Designing a minibinder against a Vibrio ANR family transcriptional regulator

The site on this target, an ANR family transcriptional regulator from Vibrio, posed a problem of mixed chemistry. Its helices presented tryptophan rings and small alanines among arginine, glutamate, histidine and amide side chains, so a binder had to cover nonpolar surface while leaving the neighbouring polar groups with partners or with water. All structures and binding effects described here were computed, and none was measured.

Target sequence, possibly a single domain of the protein: MINQESPRYQSRAESARKQEINGQFELAFVSWSAAAESALCGQNRHWAQARADHCRAKIATQRRAQEMQEVVHV

Starting minibinder, 71 residues: NEGYDELWDVLLEKYGTKPPPKALEYVKIGNDLGEEFEEKVKDIKSEKEKEKIKAKFAKKFEKVIKEVKAN

In silico complex, binder last:
């Protein structure tokens, strides 16, 4: 029997959504990635992958911005 | 890009964890705009020219954001 979407996807994606809203992008990346792995629906998998990629980019951008603020030279 | 980040926030707010096919269309539009922006600025050394391009793309993202909110 094929379900529309897995309960595991729904749980992981909801956690990821909350973590992303709270600015916890490292946690959100892990949760969206796990949601993508659990997704049965191609649309949900694609969405979770896109959100995970966005979270990864946010981590890198925040890390670079933080480093520039901490470095006075150059 | 600030407009890029805002688009992603708006998409999350509106669609949450169960996107309709339309949401994925907006993801593609946003990624395509981001890619176009990076391509246009990658070889530009003038900060003044980069700021002009940033402003153009901020307006492009704003239009997409308004469309997402309206639908």
């Amino acid at each position: 029997m094929i379900n529309q979407e897995s309960p595991r996807y729904q749980s992981r994606a909801e956690s990821a959504r909350k973590q992303e809203i709270n600015g916890q992008f490292e946690l959100a990346f892990v949760s969206w990635s796990a949601a993508a792995e659990s997704a049965l629906c191609g649309q949900n998998r694609h969405w979770a992958q896109a959100r995970a990629d966005h979270c990864r980019a946010k981590i890198a951008t925040q890390r670079r911005a933080q480093e520039m603020q901490e470095v006075v030279h150059v | 890009n600030e407009g890029y980040d805002e688009l992603w926030d708006v998409l999350l707010e509106k669609y949450g964890t169960k996107p309709p096919p339309k949401a994925l269309e907006y993801v593609k539009i946003g990624n395509d705009l981001g890619e176009e922006f990076e391509e246009k600025v990658k070889d530009i050394k003038s900060e003044k020219e980069k700021e002009k391009i940033k402003a153009k793309f901020a307006k492009k993202f704003e239009k997409v954001i308004k469309e997402v909110k309206a639908n």

In the starting model, the binder's first helix set Asp5 against target Lys58, Trp8 against target Ala50, Arg51 and His54, and Leu12 among target Arg17, Glu20, Trp32 and Arg51. The end of that helix, the following loop and the second helix surrounded target Trp47. Each trial was compared with the working design, the best one up to that point.

Trial 1. With Y4K+G16D+A23P, the binder was predicted to grip the target far worse, and no reliable bound arrangement emerged. Binder Gly16 had made a backbone hydrogen bond with target Trp47, while Tyr4 and Ala23 had only grazed the target. Replacing a loop glycine restricts the backbone, and proline can disturb a helix, but the trial did not separate these possibilities.

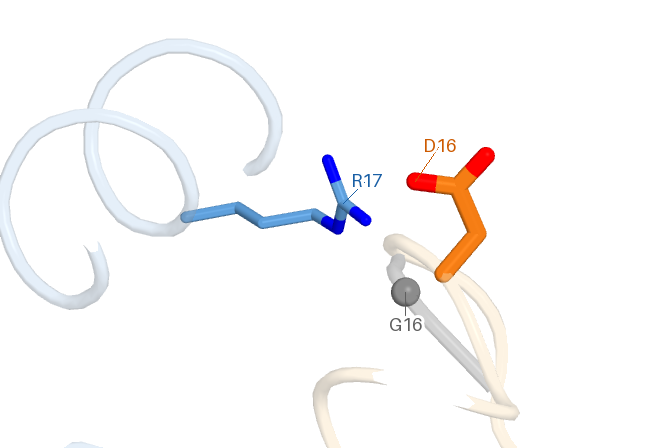
G16D near target Arg17, with the old side chain in gray, the new one in orange and target residues in blue. Each close-up shows one of several predicted models, with close polar atoms joined by dashes; only those that persist from model to model count as bonds in the text.

Trial 2. The L12Y+T17R+A23E variant was dropped, with far worse predicted binding. It could not be placed on the target with confidence. Tyrosine may have crowded the space that binder Leu12 had filled, and the new arginine replaced a threonine lying against target Ala13 and Arg17, risking charge repulsion. No single edit could be blamed.

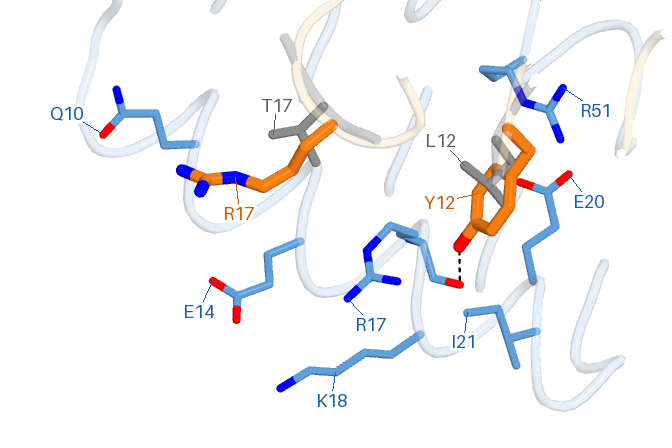
T17R and L12Y with target Gln10, Glu14, Arg17, Glu20 and Arg51.

Trial 3. Against the target, L11Q made for an essentially unchanged binder in the prediction, and was not kept. Glutamine brushed target Trp47 and Arg51 just as leucine had, suggesting that this peripheral position did not need a fully nonpolar side chain.

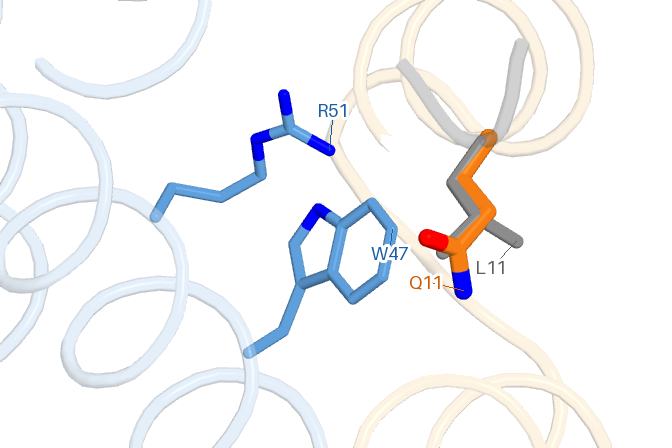
L11Q beside target Trp47 and Arg51.

Trial 4. When the binder acquired T17V, the complex was predicted to be about as stable as before. Valine kept the backbone hydrogen bond with target Tyr9 and the contact with Ala13, and traded target Arg17 for Glu14. Binder Pro19 gained a backbone hydrogen bond with target Gln43. The threonine hydroxyl seemed dispensable, but with no net gain Thr17 stayed.

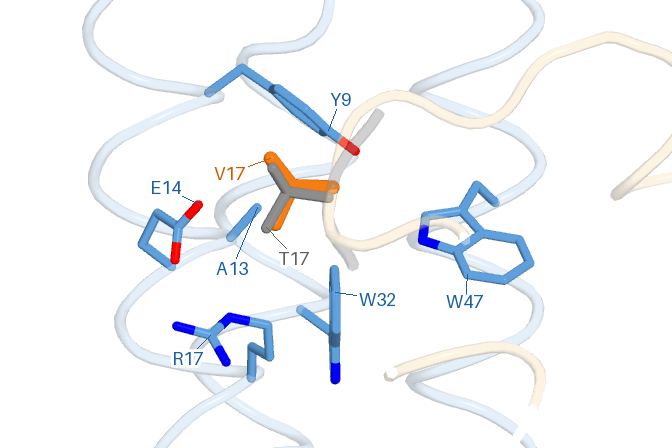
T17V among target Tyr9, Ala13, Glu14 and Arg17.

Trial 5. With Y4R+D5S+L11V, the modelled grip was far worse, and no dependable complex formed. Serine could not reproduce the salt bridge from binder Asp5 to target Lys58, and arginine added positive charge in the same area. That was one possible cause, but the valine could also have been responsible.

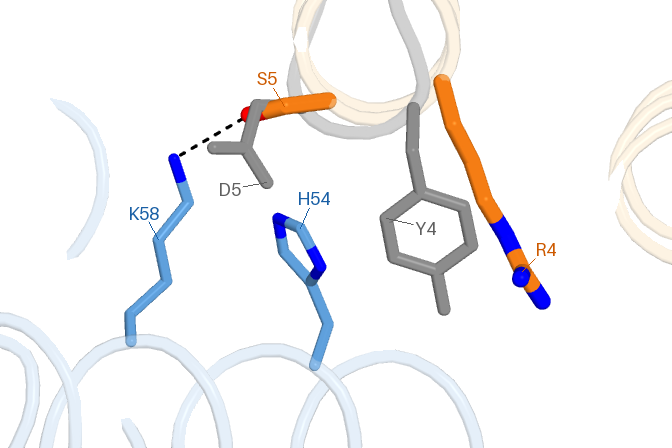
D5S and Y4R near target His54 and Lys58.

Trial 6. The L11N variant was predicted to bind worse and was dropped. Asparagine actually rested more fully on target Trp47 than leucine had, although the light contact with target Arg51 disappeared. Since glutamine had been tolerated, the shorter side chain may have held its amide where shedding water was costly.

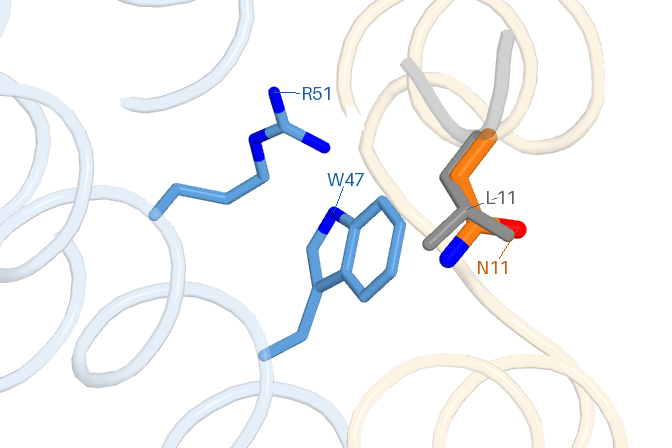
L11N beside target Trp47 and Arg51.

Trial 7. Against the target, L11V made for a far worse predicted binder, with no trustworthy placement. Leucine's glancing contacts with target Trp47 and Arg51 did not explain so large a loss. Valine branches next to the backbone and suits helices less well, so it may have unsettled the binder's first helix. This edit alone could have accounted for trial 5.

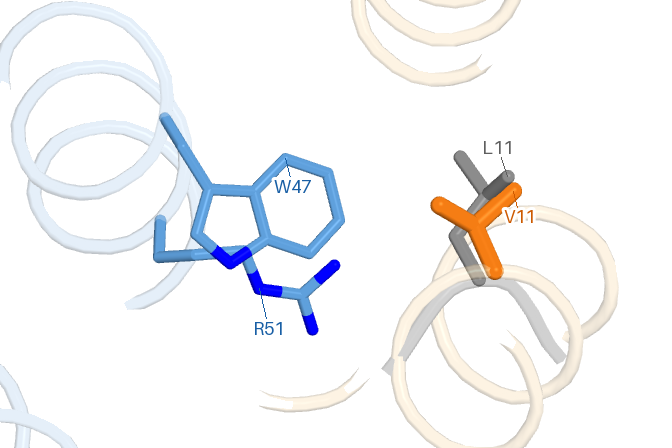
L11V beside target Trp47 and Arg51.

Trial 8. Once the binder acquired K18Q, the computed stability of the complex stayed about the same. Lysine's contact with target Gln10 gave way to faint contacts with target Glu5, Tyr9, Gln10 and Asn44. The positive charge appeared to matter little, and the working design was unchanged.

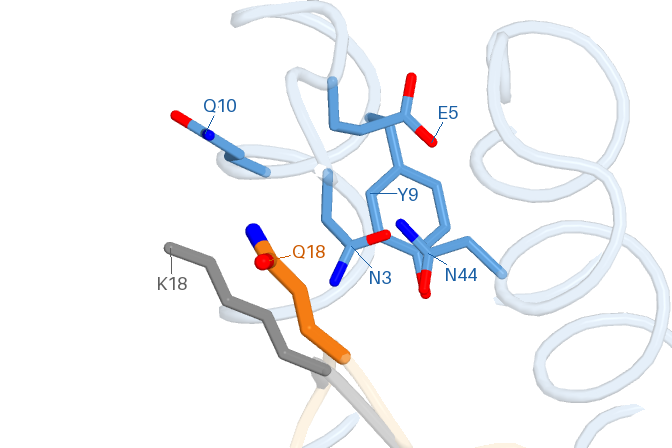
K18Q with target Glu5, Tyr9, Gln10 and Asn44.

Trial 9. With Y15V+T17Y+P21T, the binder was expected to hold the target far worse, and its position became uncertain. Binder Tyr15 had covered target Trp47, Thr17 had lain against target Ala13 and Arg17, and Pro21 had met target Gln43. Lost aromatic surface, crowding at the loop and a looser start to the second helix were all plausible causes.

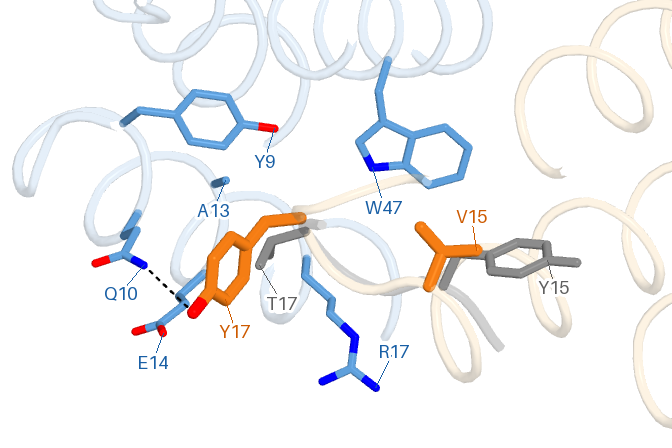
T17Y and Y15V with target Tyr9, Ala13, Arg17 and Trp47.

Trial 10. The W8S variant brought no real gain or loss in predicted binding and was not kept. Serine gave up tryptophan's packing against target Ala50 and Arg51, but retained the backbone hydrogen bond with Arg51 and the contact with target His54. It also made new hydrogen bonds to both Arg51 and His54, which may have offset the missing ring.

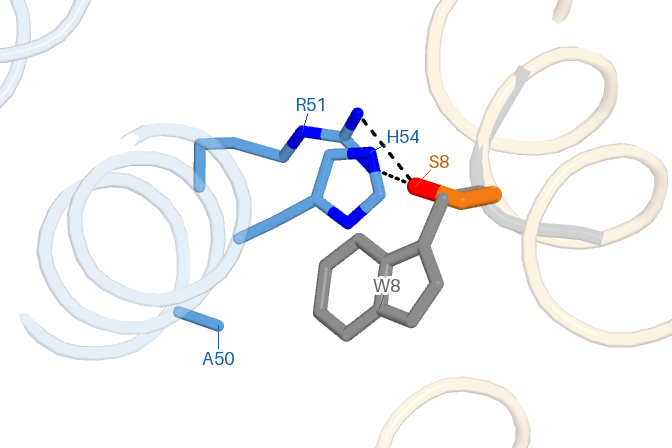
W8S facing target Ala50, Arg51 and His54.

Trial 11. Against the target, P19M made for a far worse binder in the model, which found no convincing way to seat it. Binder Pro19 had rested on target Trp47. The longer methionine may not have fitted there, or the loop may have changed shape.

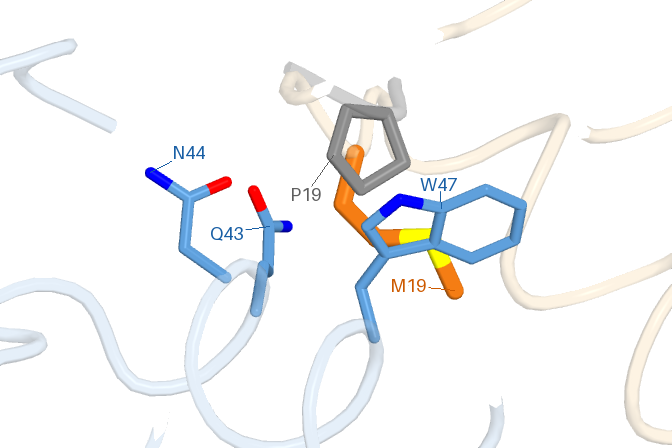
P19M near target Gln43, Asn44 and Trp47.

Trial 12. When the binder acquired P19G, the complex was predicted to be more stable, and this became the working design. Proline's packing against target Trp47 was replaced by a backbone hydrogen bond with target Asn44. Binder Lys18 gained a backbone hydrogen bond with Trp47, while binder Thr17 reached target Glu14 and binder Val27 reached target Ala50. Given the methionine result, removing proline was not enough; glycine's small size and flexibility probably let the loop settle against the target.

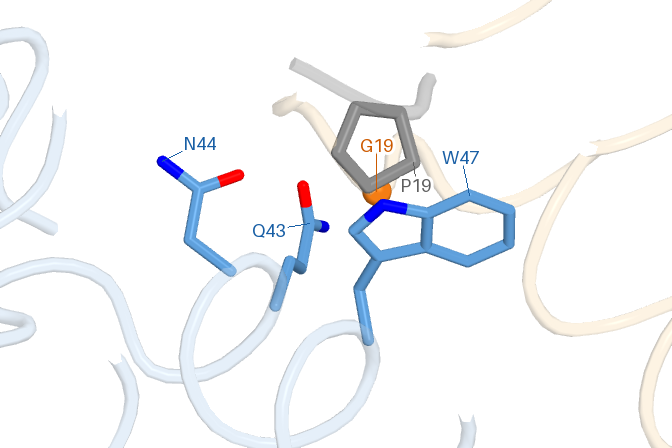
P19G near target Gln43, Asn44 and Trp47.

Trial 13. With L12F, the predicted grip was far worse. Phenylalanine still met target Arg17 and Arg51 and reached Ile21, but lost leucine's contacts with target Glu20 and Trp32. The links from binder Lys18 to target Trp47 and from binder Val27 to target Ala50 also vanished, suggesting that the ring fitted poorly and shifted the binder.

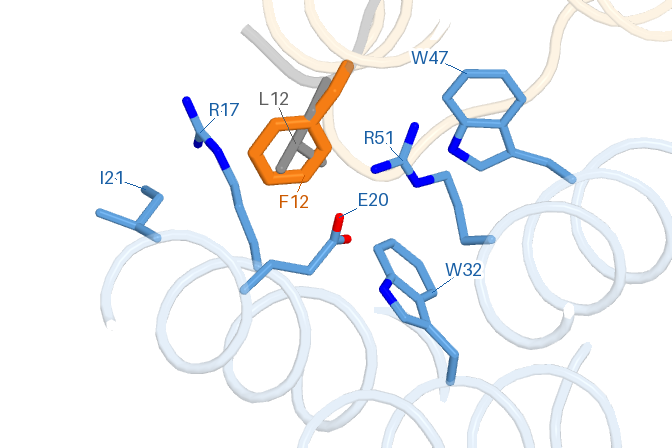
L12F among target Arg17, Glu20, Ile21, Trp32 and Arg51.

Trial 14. The W8M variant was predicted to bind better, and the edit joined P19G in the working design. Methionine kept the backbone hydrogen bond with target Arg51 and lay against Arg51 and His54. Binder Tyr4 now also settled onto target His54, although neither binder position 8 nor Val27 packed against target Ala50 any longer. A slimmer, flexible side chain may have made room for the tyrosine while preserving packing that serine had lacked.

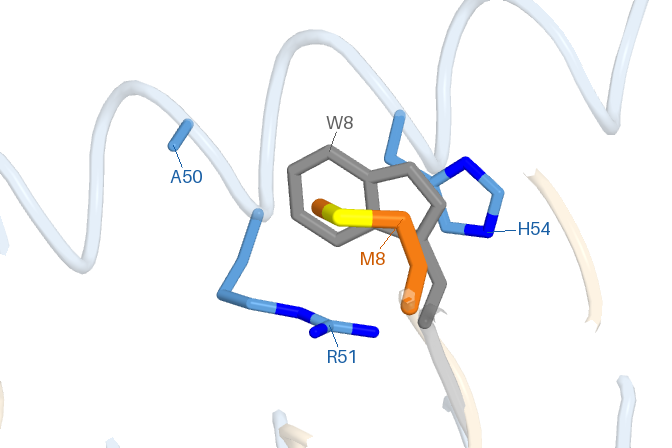
W8M facing target Ala50, Arg51 and His54.

Trial 15. Against the target, P20T+K66E+N71D made for a better predicted binder, and all three edits were carried forward. Binder Pro20 had only skimmed target Gln43, and none of the new residues touched the target consistently, so direct contacts did not explain the gain. A freer loop or a more negative overall charge might have helped, but no edit could be singled out.

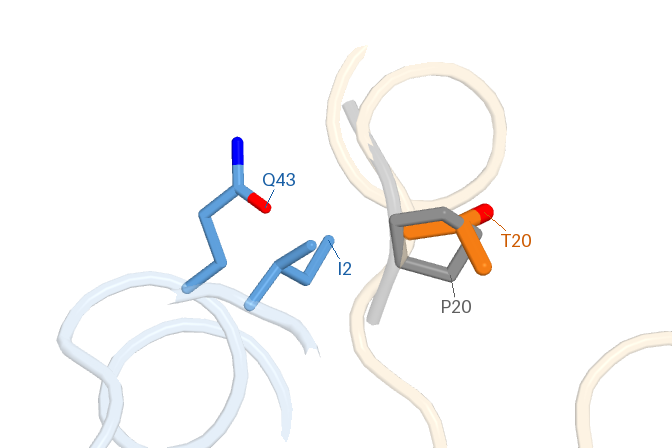
P20T with target Ile2 and Gln43.

Trial 16. Once the binder acquired L11W, the complex was expected to be far less stable, and no well-defined arrangement remained. Leucine had sat at the fringe of target Trp47 and Arg51. The large indole ring may have obstructed their approach to the binder.

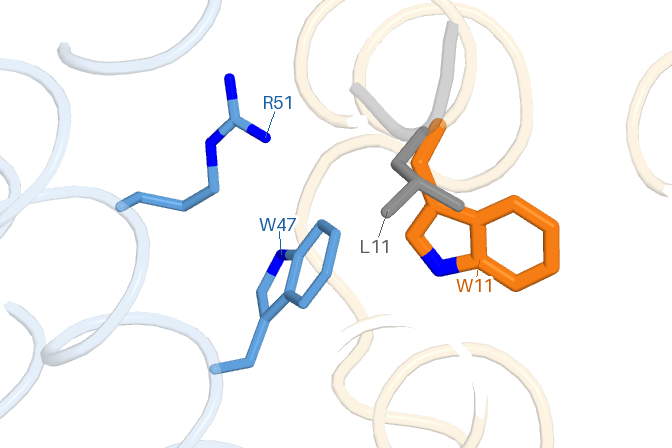
L11W beside target Trp47 and Arg51.

Trial 17. With L11M+L12R+L24F, the binder's computed hold on the target was far worse. Binder Met11 kept leucine's light contacts. Binder Arg12 formed a salt bridge with target Glu20, but lost target Trp32 and brought its charge close to target Arg51. Binder Phe24 retained target His46 while losing Gln43 and Trp47, and binder Met8 no longer packed against Arg51. The salt bridge evidently did not make up for these changes, whose separate costs were unknown.

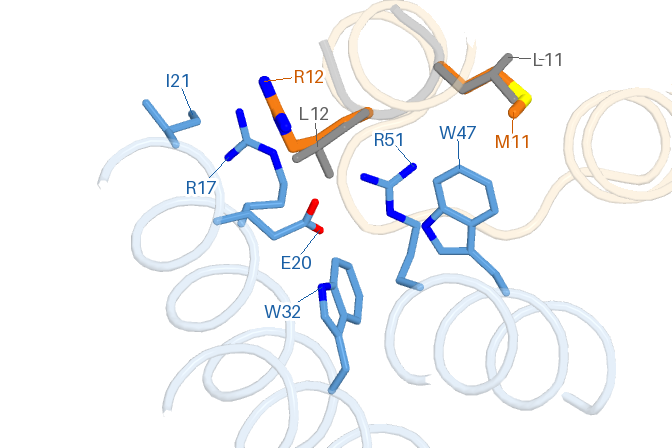
L12R and L11M with target Arg17, Glu20, Trp32, Trp47 and Arg51.

Trial 18. The L24I variant showed neither gain nor loss in predicted binding, so leucine stayed. Isoleucine gave up target Gln43 but still lay against target His46 and Trp47, which suggested that the Gln43 contact from this position was expendable.

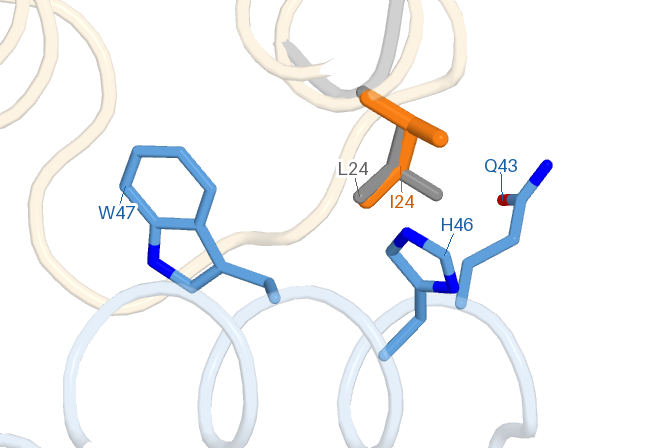
L24I against target Gln43, His46 and Trp47.

Trial 19. Against the target, D5T+L12A+A23K made for a far worse predicted binder, with no credible bound structure. The edits removed the charge paired with target Lys58, cut back the leucine that had reached target Trp32, and put a long, charged lysine where binder Ala23 had come to rest on target Trp47. Any of them could have contributed.

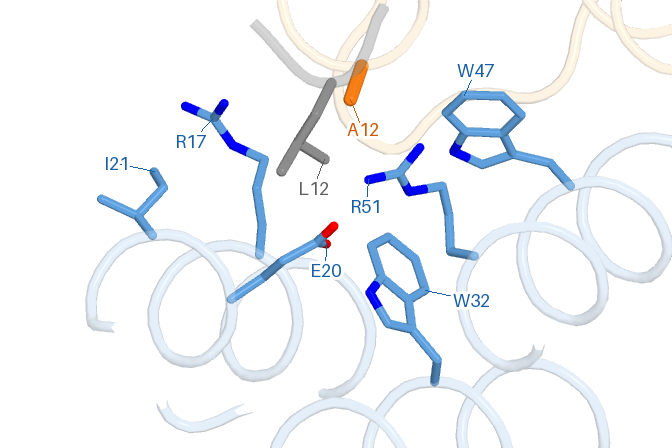
L12A among target Arg17, Glu20, Trp32 and Arg51.

The best design overall was the one from trial 15, carrying W8M+P19G+P20T+K66E+N71D. It was predicted to bind far better than the starting design, and its interface was modelled with confidence.

Final sequence: NEGYDELMDVLLEKYGTKGTPKALEYVKIGNDLGEEFEEKVKDIKSEKEKEKIKAKFAKKFEKVIEEVKAD

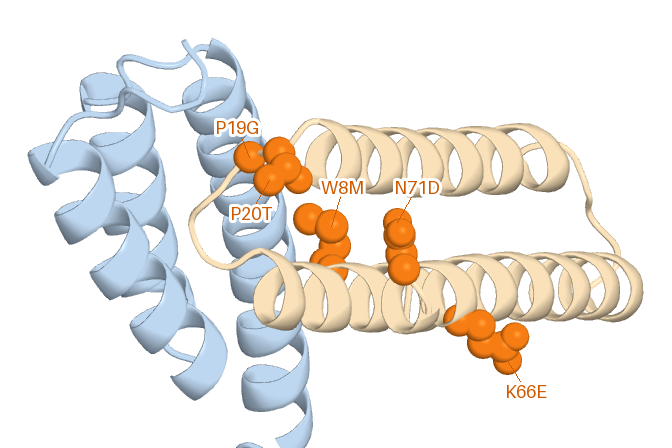
The whole final complex, with the target in pale blue, the binder in pale orange and the side chains that differ from the start as orange spheres.

The predictions favored a binder that enclosed target Trp47 with the nonpolar surfaces of Tyr15, Ala23, Leu24 and Val27, with isoleucine an acceptable substitute at position 24. They also favored a close-fitting loop, in which binder Gly16, Thr17 and Gly19 made backbone hydrogen bonds with target Trp47, Tyr9 and Asn44, respectively. Binder position 19 did best with glycine and poorly with methionine, whereas valine at 17 and glutamine at 18 were tolerated in the starting loop.

On the binder's first helix, the predictions favored methionine at position 8, lying against target Arg51 and His54 with binder Tyr4 alongside, and leucine at position 12, reaching target Trp32 among charged neighbours. Binder Asp5 kept its salt bridge with target Lys58, though its value was never tested alone, and binder Asp9 remained near the like charge of target Glu20. The choices to avoid were phenylalanine at binder position 12, where tyrosine, arginine and alanine also fared badly but only in combined edits, and valine, tryptophan or asparagine at position 11. That position hardly met the target, yet among its single edits only glutamine matched leucine in predicted binding.